# Walk-through of nanobody variants modeled against a MADF domain-containing protein

The target is a MADF domain-containing protein from Rhipicephalinae, and the binder is a nanobody.

Target sequence: MDVEAFLEEVRLYPFLYDKTLPNYKDKEEKMNRWDLIGVLFGLTGMQAMLKFKNVRDRWMKIVSGVESSTRSGAPGNAGKIKWPLFAIIDNILRRTPHYAEK

Starting nanobody, with residues numbered sequentially along the chain: QVQLVETGGGSVQAGDSLTLSCAASERSENLVVEGWYRQVPGKEREPVAALVIRTGGENYADSVEGRFTISRDNAKNTMYLRMSSLKPEDTAVYYCAAYIERGPGLIVKYWGQGTQVTVSS

A model of the two together, with the target as the first chain:
Amino acid sequence: MDVEAFLEEVRLYPFLYDKTLPNYKDKEEKMNRWDLIGVLFGLTGMQAMLKFKNVRDRWMKIVSGVESSTRSGAPGNAGKIKWPLFAIIDNILRRTPHYAEK
Amino acid sequence: QVQLVETGGGSVQAGDSLTLSCAASERSENLVVEGWYRQVPGKEREPVAALVIRTGGENYADSVEGRFTISRDNAKNTMYLRMSSLKPEDTAVYYCAAYIERGPGLIVKYWGQGTQVTVSS
Repeated sequence: MDVEAFLEEVRLYPFLYDKTLPNYKDKEEKMNRWDLIGVLFGLTGMQAMLKFKNVRDRWMKIVSGVESSTRSGAPGNAGKIKWPLFAIIDNILRRTPHYAEK
Repeated sequence: QVQLVETGGGSVQAGDSLTLSCAASERSENLVVEGWYRQVPGKEREPVAALVIRTGGENYADSVEGRFTISRDNAKNTMYLRMSSLKPEDTAVYYCAAYIERGPGLIVKYWGQGTQVTVSS
């Protein structure tokens, strides 16, 4: 499935991941939205939610320095991140207040 | 409030076909997705098929893809599930569901009462 398109769809609904928004705590509203996103990508709502969580978790490991996104090699690598989804998920989450303030 | 009524269930033999209907009591210009779920006693409802209203996009569970077809008659405000090559494992209560937008980003889901489909060997 097209994970880039999936992430772009999730980006339209920040209340799914931005805990500063009013509907973030509304479990039913969030699950209904995950159901709809899942329909577009051949996933159940639960599968869609877990897929986003897995992408976000990897992003968090990369930005915290727990997981290297580049191959080991020369010191002073150009700082390029090799994970193709990084730019998309970074744009989504870097602008989310509770992730950006860290 | 939107009411959904399923009809067309029944008992058939393996290999037979059946068509389910889901009639909505009112039209909603904010209808986003309609779909079918099914439930076997003791298990959670699982999605079977869904139709994205604006684009006509169709989605099917792996277990029914190629055998089931979802469609909609907008004039009759009715959704259909055409089921072919039925198997005993398709035995379940089938529910239709409608996802309606009630404001920016807010989706409300409505369920029908369910219709029994029984497939004998």

No experiment was run here: the structures and every effect on binding are a model's predictions.

1. The first variant changes K to S at position 109, in CDR3 of the nanobody. In the starting design, K109 forms a salt bridge with the target's D35. When K109S was modeled, the complex with the target was destabilized, by a clear margin, and the starting design stays the current lead. The model does not place S109 reliably, so its contacts can't be read. A likely reason is charge: serine is neutral and cannot replace lysine as a partner for the acidic D35.

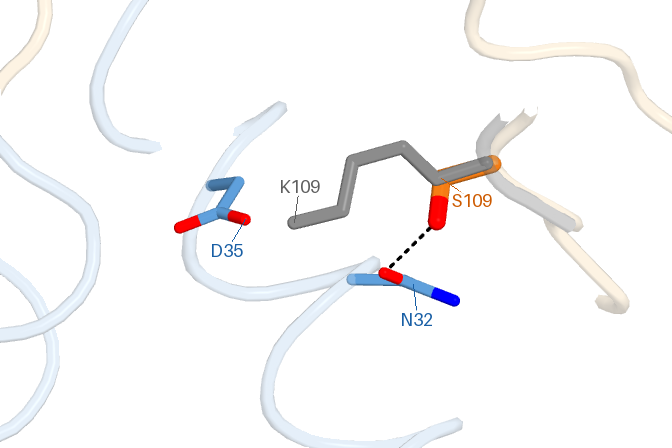
K109S, with the old side chain in gray, the new one in orange and the target's N32 and D35 in blue. These views use one predicted model apiece and draw its polar contacts as dashes; the text counts only contacts that most of the models share.

2. The next variant changes Y to F at position 99, also in CDR3. Y99 hydrogen-bonds to the target's D35 and packs against D35 and L36. The modeled complex suggests that Y99F, versus the current lead, tightens binding to the target, and it becomes the new lead. F99 gives up the hydrogen bond but keeps both packing contacts and adds V39. Nearby, the binder's Y37 and P47 now also reach V39, and P47 touches G42. The gain probably reflects this extra nonpolar contact.

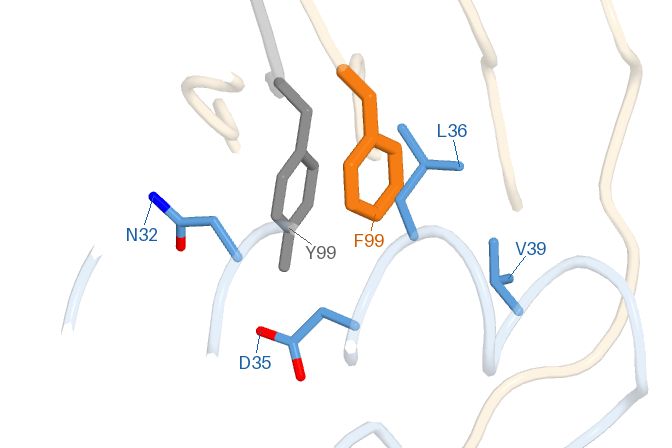
Y99F beside the target's N32, D35, L36 and V39.

3. Position 109 comes up again, this time with K to Y. The lysine still pairs with the target's D35 in the current lead. What K109Y does to predicted binding is weaken it, and by a large amount, so K109 is kept. Y109 has no dependable modeled position. As with serine, the substitution removes the positive charge facing D35, which is the likeliest cause; an aromatic ring does not make up for it in the model.

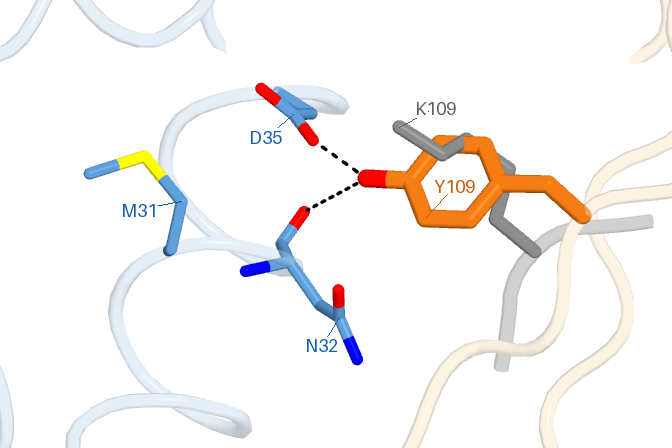
K109Y beside the target's M31, N32 and D35.

4. This variant changes R to K at position 102, in CDR3. R102 has no lasting contact with the target in the current lead. Given R102K, the model would expect binding that is essentially unaltered, and the lead does not change. K102 has no lasting contact either. That fits a swap between two positively charged residues at a spot that, in this model, does not touch the target.

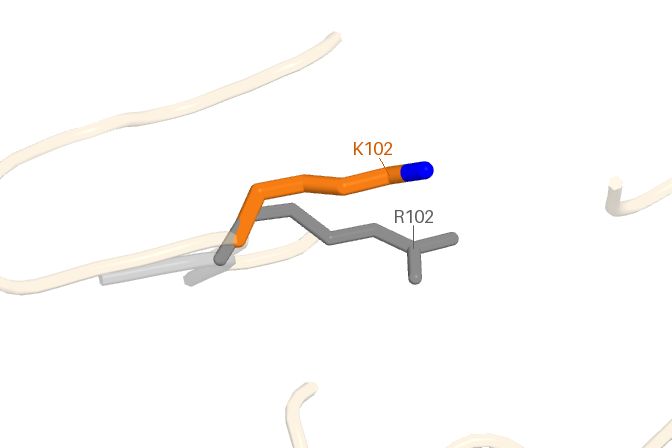
R102K, with no target residue close enough to be drawn.

5. Three substitutions come together here: E to L at position 34 in CDR1, V to R at position 52 in CDR2, and R to K at position 102 in CDR3. E34 and R102 make no steady contact with the target, and V52 only grazes L40. When the three were modeled together, the complex with the target was stabilized, and this variant becomes the current lead. R52 now forms a salt bridge with the target's E9 and packs against L40, while L34 and K102 still touch nothing steadily. Elsewhere, V32 packs on L36, A50 on L40 and N59 on F41. R102K alone was neutral, so the gain probably comes from E34L, V52R or the two together; this variant cannot separate them.

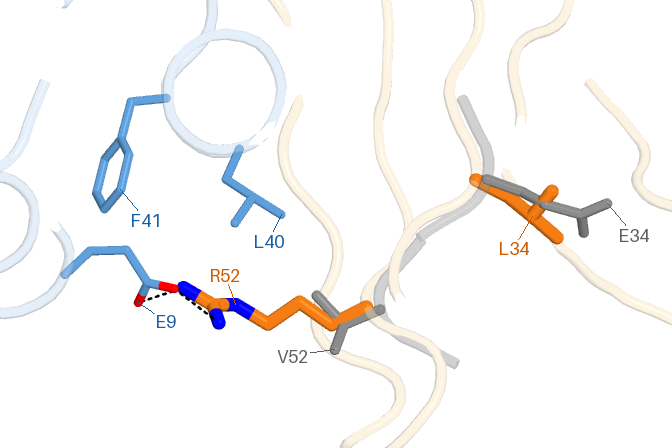
V52R and E34L, with the target's E9, L40 and F41.

6. Next is L to Y at position 106, in CDR3. L106 packs against the target's E29. The modeled complex suggests that L106Y, versus the current lead, does not meaningfully change binding to the target, so L106 stays. Y106 packs on the same E29. The aromatic ring seems to do the same job as the leucine at this contact.

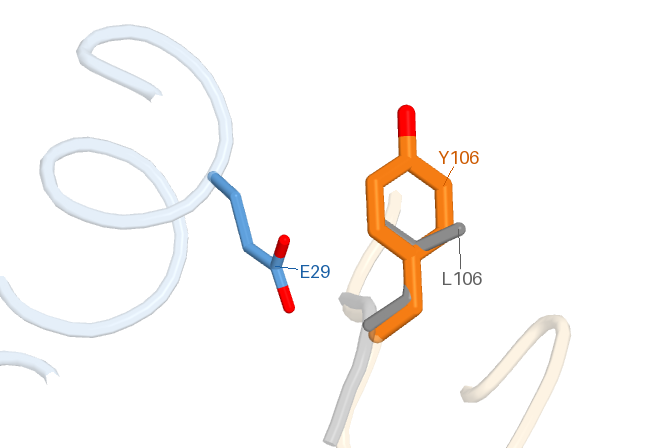
L106Y beside the target's E29.

7. The substitution here is V to Y at position 32, in CDR1, where the valine packs against the target's L36. What V32Y does to predicted binding is weaken it, clearly, and V32 is retained. Y32 still packs on L36 and even gains a hydrogen bond to the target's Y13, but the backbone of the binder's G105 loses its hydrogen bond to R33. The larger side chain may disturb its surroundings by more than the new bond repays.

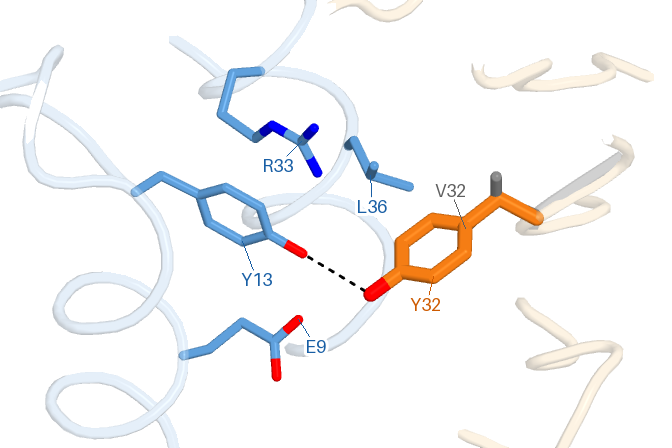
V32Y beside the target's E9, Y13, R33 and L36.

8. Position 106 returns with L to V. The leucine is still packed against the target's E29. Given L106V, the model would expect binding that is about the same, and the current lead stands. V106 keeps the contact with E29, so a shorter nonpolar side chain appears to be enough here.

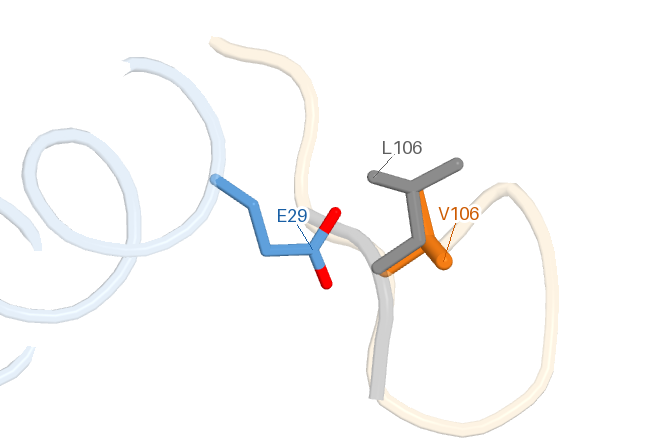
L106V beside the target's E29.

9. The same leucine, with the same contact to the target's E29, is now changed from L to I at position 106. When L106I was modeled, the complex with the target was more or less unaffected, and L106 is kept. I106 also packs on E29. Leucine and isoleucine are equal in size and both nonpolar, so little difference is expected.

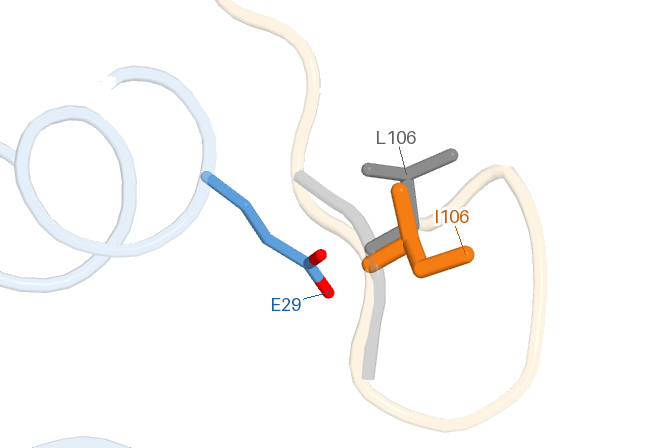
L106I beside the target's E29.

10. This variant changes I to F at position 107, in CDR3. The backbone of I107 hydrogen-bonds to the target's N32, and its side chain packs on N32, R33 and L36. The modeled complex suggests that I107F, versus the current lead, greatly loosens binding to the target, and the lead is unchanged. F107 still packs on all three residues, but the backbone hydrogen bond is gone, and V32 no longer packs on L36. The bulky ring may not fit without shifting the backbone.

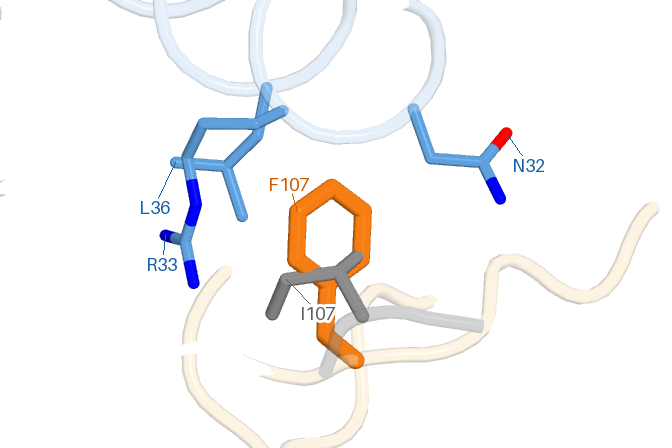
I107F beside the target's N32, R33 and L36.

11. Now R changes to Y at position 52, in CDR2. R52 forms a salt bridge with the target's E9 and packs on L40. What R52Y does to predicted binding is weaken it severely, and R52 is kept. Y52 still packs on L40, but the salt bridge disappears and A50 loses its own contact with L40. The missing positive charge opposite E9 is the likeliest explanation.

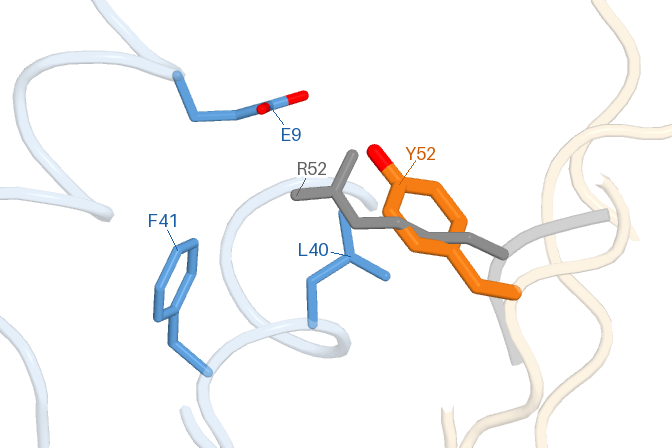
R52Y beside the target's E9, L40 and F41.

12. Position 107 is changed again, from I to V. The isoleucine makes its backbone hydrogen bond to the target's N32 and packs on N32, R33 and L36. Given I107V, the model would expect binding that is improved, and this variant becomes the current lead. V107 keeps every one of those contacts. Its neighbor L106 now also reaches the target's F15 and N23, although V32 loses its packing on L36. The slightly smaller side chain may let the loop settle better.

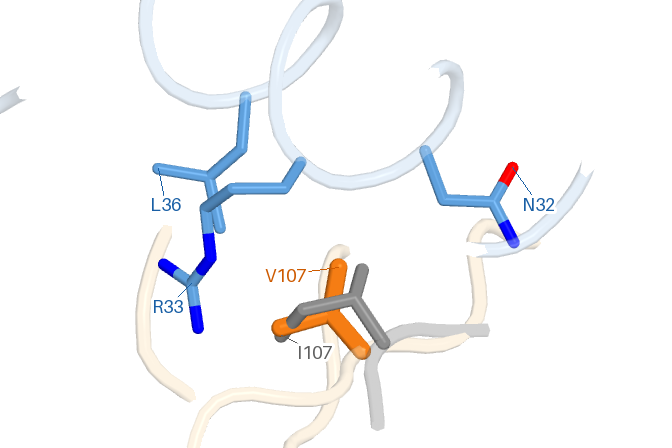
I107V beside the target's N32, R33 and L36.

13. Position 99 is now changed from F back to Y. F99 packs on the target's D35, L36 and V39. When F99Y was modeled, the complex with the target was largely unaffected, and F99 stays. Y99 packs on D35 and L36 but not V39. Here the two aromatic residues look nearly interchangeable, so the earlier advantage of phenylalanine may depend on the rest of the design.

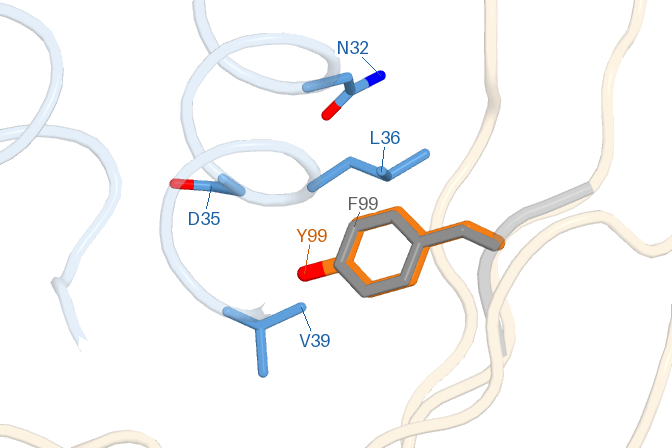
F99Y beside the target's N32, D35, L36 and V39.

14. Three substitutions are combined: V to Y at position 33 in CDR1, F to W at position 99 and V to L at position 107, both in CDR3. V33 packs on the target's L36 and L40, F99 on D35, L36 and V39, and V107 on N32, R33 and L36, with its backbone bonded to N32. The modeled complex suggests that the trio, versus the current lead, loosens binding to the target drastically, so none is adopted. None of the new residues can be placed with confidence. All three side chains are larger, so crowding is plausible, but the blame cannot be divided among them.

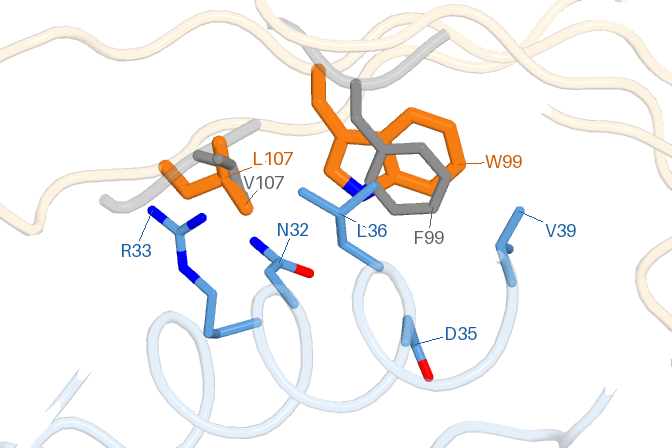
V107L and F99W, with the target's N32, R33, D35, L36 and V39.

15. Another trio follows: V to L at position 32 in CDR1, R to V at position 52 in CDR2, and G to T at position 103 in CDR3. V32 only brushes the target's L36, R52 holds E9 and packs on L40, and G103 has no steady contact. What the trio does to predicted binding is weaken it, clearly, and the lead remains. L32 packs on L36, V52 merely grazes L40, and T103 touches nothing steadily. Also lost are A50's packing on L40, the N59 side chain's hydrogen bond to the backbone of G42, and K102's salt bridge with E29. Losing the charge opposite E9 probably contributes, though the shares cannot be separated.

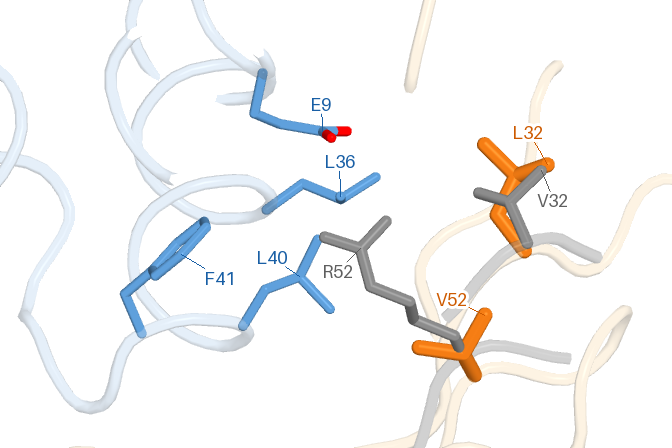
R52V and V32L, with the target's E9, L36, L40 and F41.

16. This variant changes G to A at position 57, in CDR2, where the glycine has no steady contact with the target. Given G57A, the model would expect binding that is much as before, and G57 is kept. A57 makes no steady contact either, which fits a very small change away from the interface.

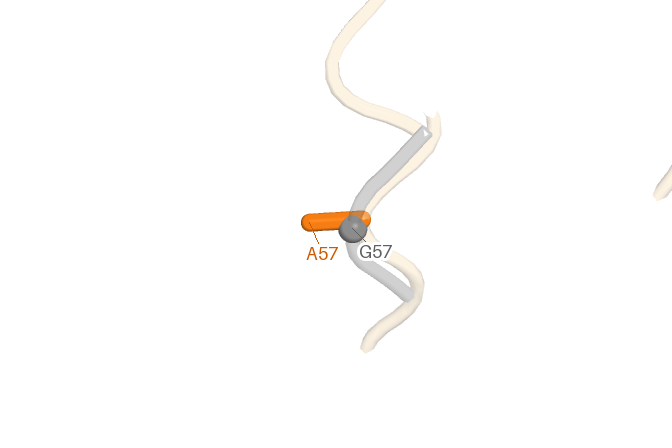
G57A, with no target residue close enough to be drawn.

17. Here V changes to F at position 32, in CDR1. The valine barely meets the target's L36. When V32F was modeled, the complex with the target was strongly destabilized, and V32 stays. F32 does pack on L36, but L106 loses its contact with F15. As with tyrosine at this position, a large ring seems to cost more than its own contact returns.

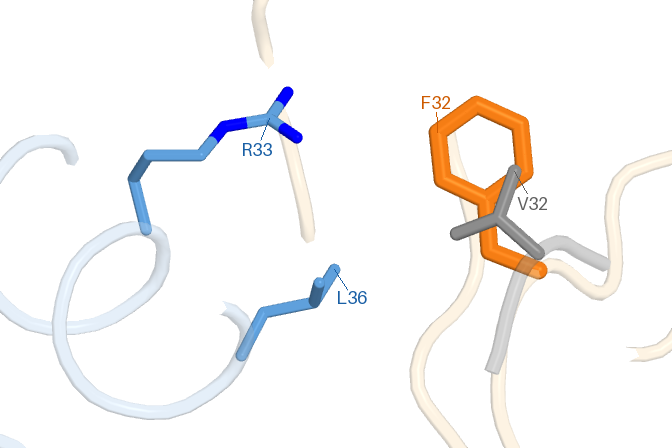
V32F beside the target's R33 and L36.

The overall best is therefore the variant from paragraph 12, which carries E34L, V52R, Y99F, R102K and I107V and is predicted to bind far better than the starting design.

Final nanobody: QVQLVETGGGSVQAGDSLTLSCAASERSENLVVLGWYRQVPGKEREPVAALRIRTGGENYADSVEGRFTISRDNAKNTMYLRMSSLKPEDTAVYYCAAFIEKGPGLVVKYWGQGTQVTVSS

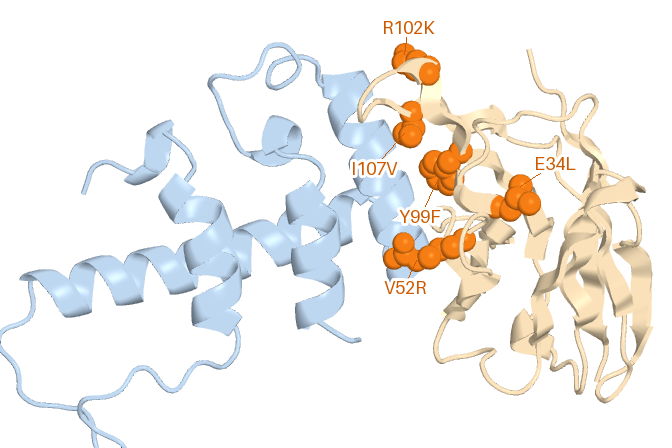
The whole final complex, with the target in pale blue, the binder in pale orange and the side chains that differ from the start as orange spheres.

What does this target want from a binder? The predictions favor positive charge facing its acidic residues. K109 opposite D35 is the best supported case, since both neutral replacements lose. R52 opposite E9 is next: tyrosine alone is far worse, and valine is worse within a trio. K102 pairs with E29 in the final model, but arginine and lysine scarcely differed when compared directly.

Between these charges, the surface calls for nonpolar side chains of the right size. Position 107 favors valine over isoleucine and strongly disfavors phenylalanine, while leucine was seen only in a failed trio. Position 32 favors the compact valine over either aromatic ring. Position 99 accepts phenylalanine or tyrosine against D35, L36 and V39; tryptophan was tried only in that same failed trio. Position 106 tolerated leucine, tyrosine, valine and isoleucine, but all were compared before I107V brought L106 to F15 and N23.

Y37, P47 and A50 pack around V39 and its neighbors, and the N59 side chain hydrogen-bonds to the backbone of L40 and G42. These four were never varied, so their importance is inferred from contacts alone. The value of L34 also remains open, because it was never tested by itself.

The predictions advise against removing the charges that face D35 and E9, and against placing large rings at positions 32 and 107. A new contact is not proof of a gain: Y32 and F32 each made one, and both were predicted to bind less well.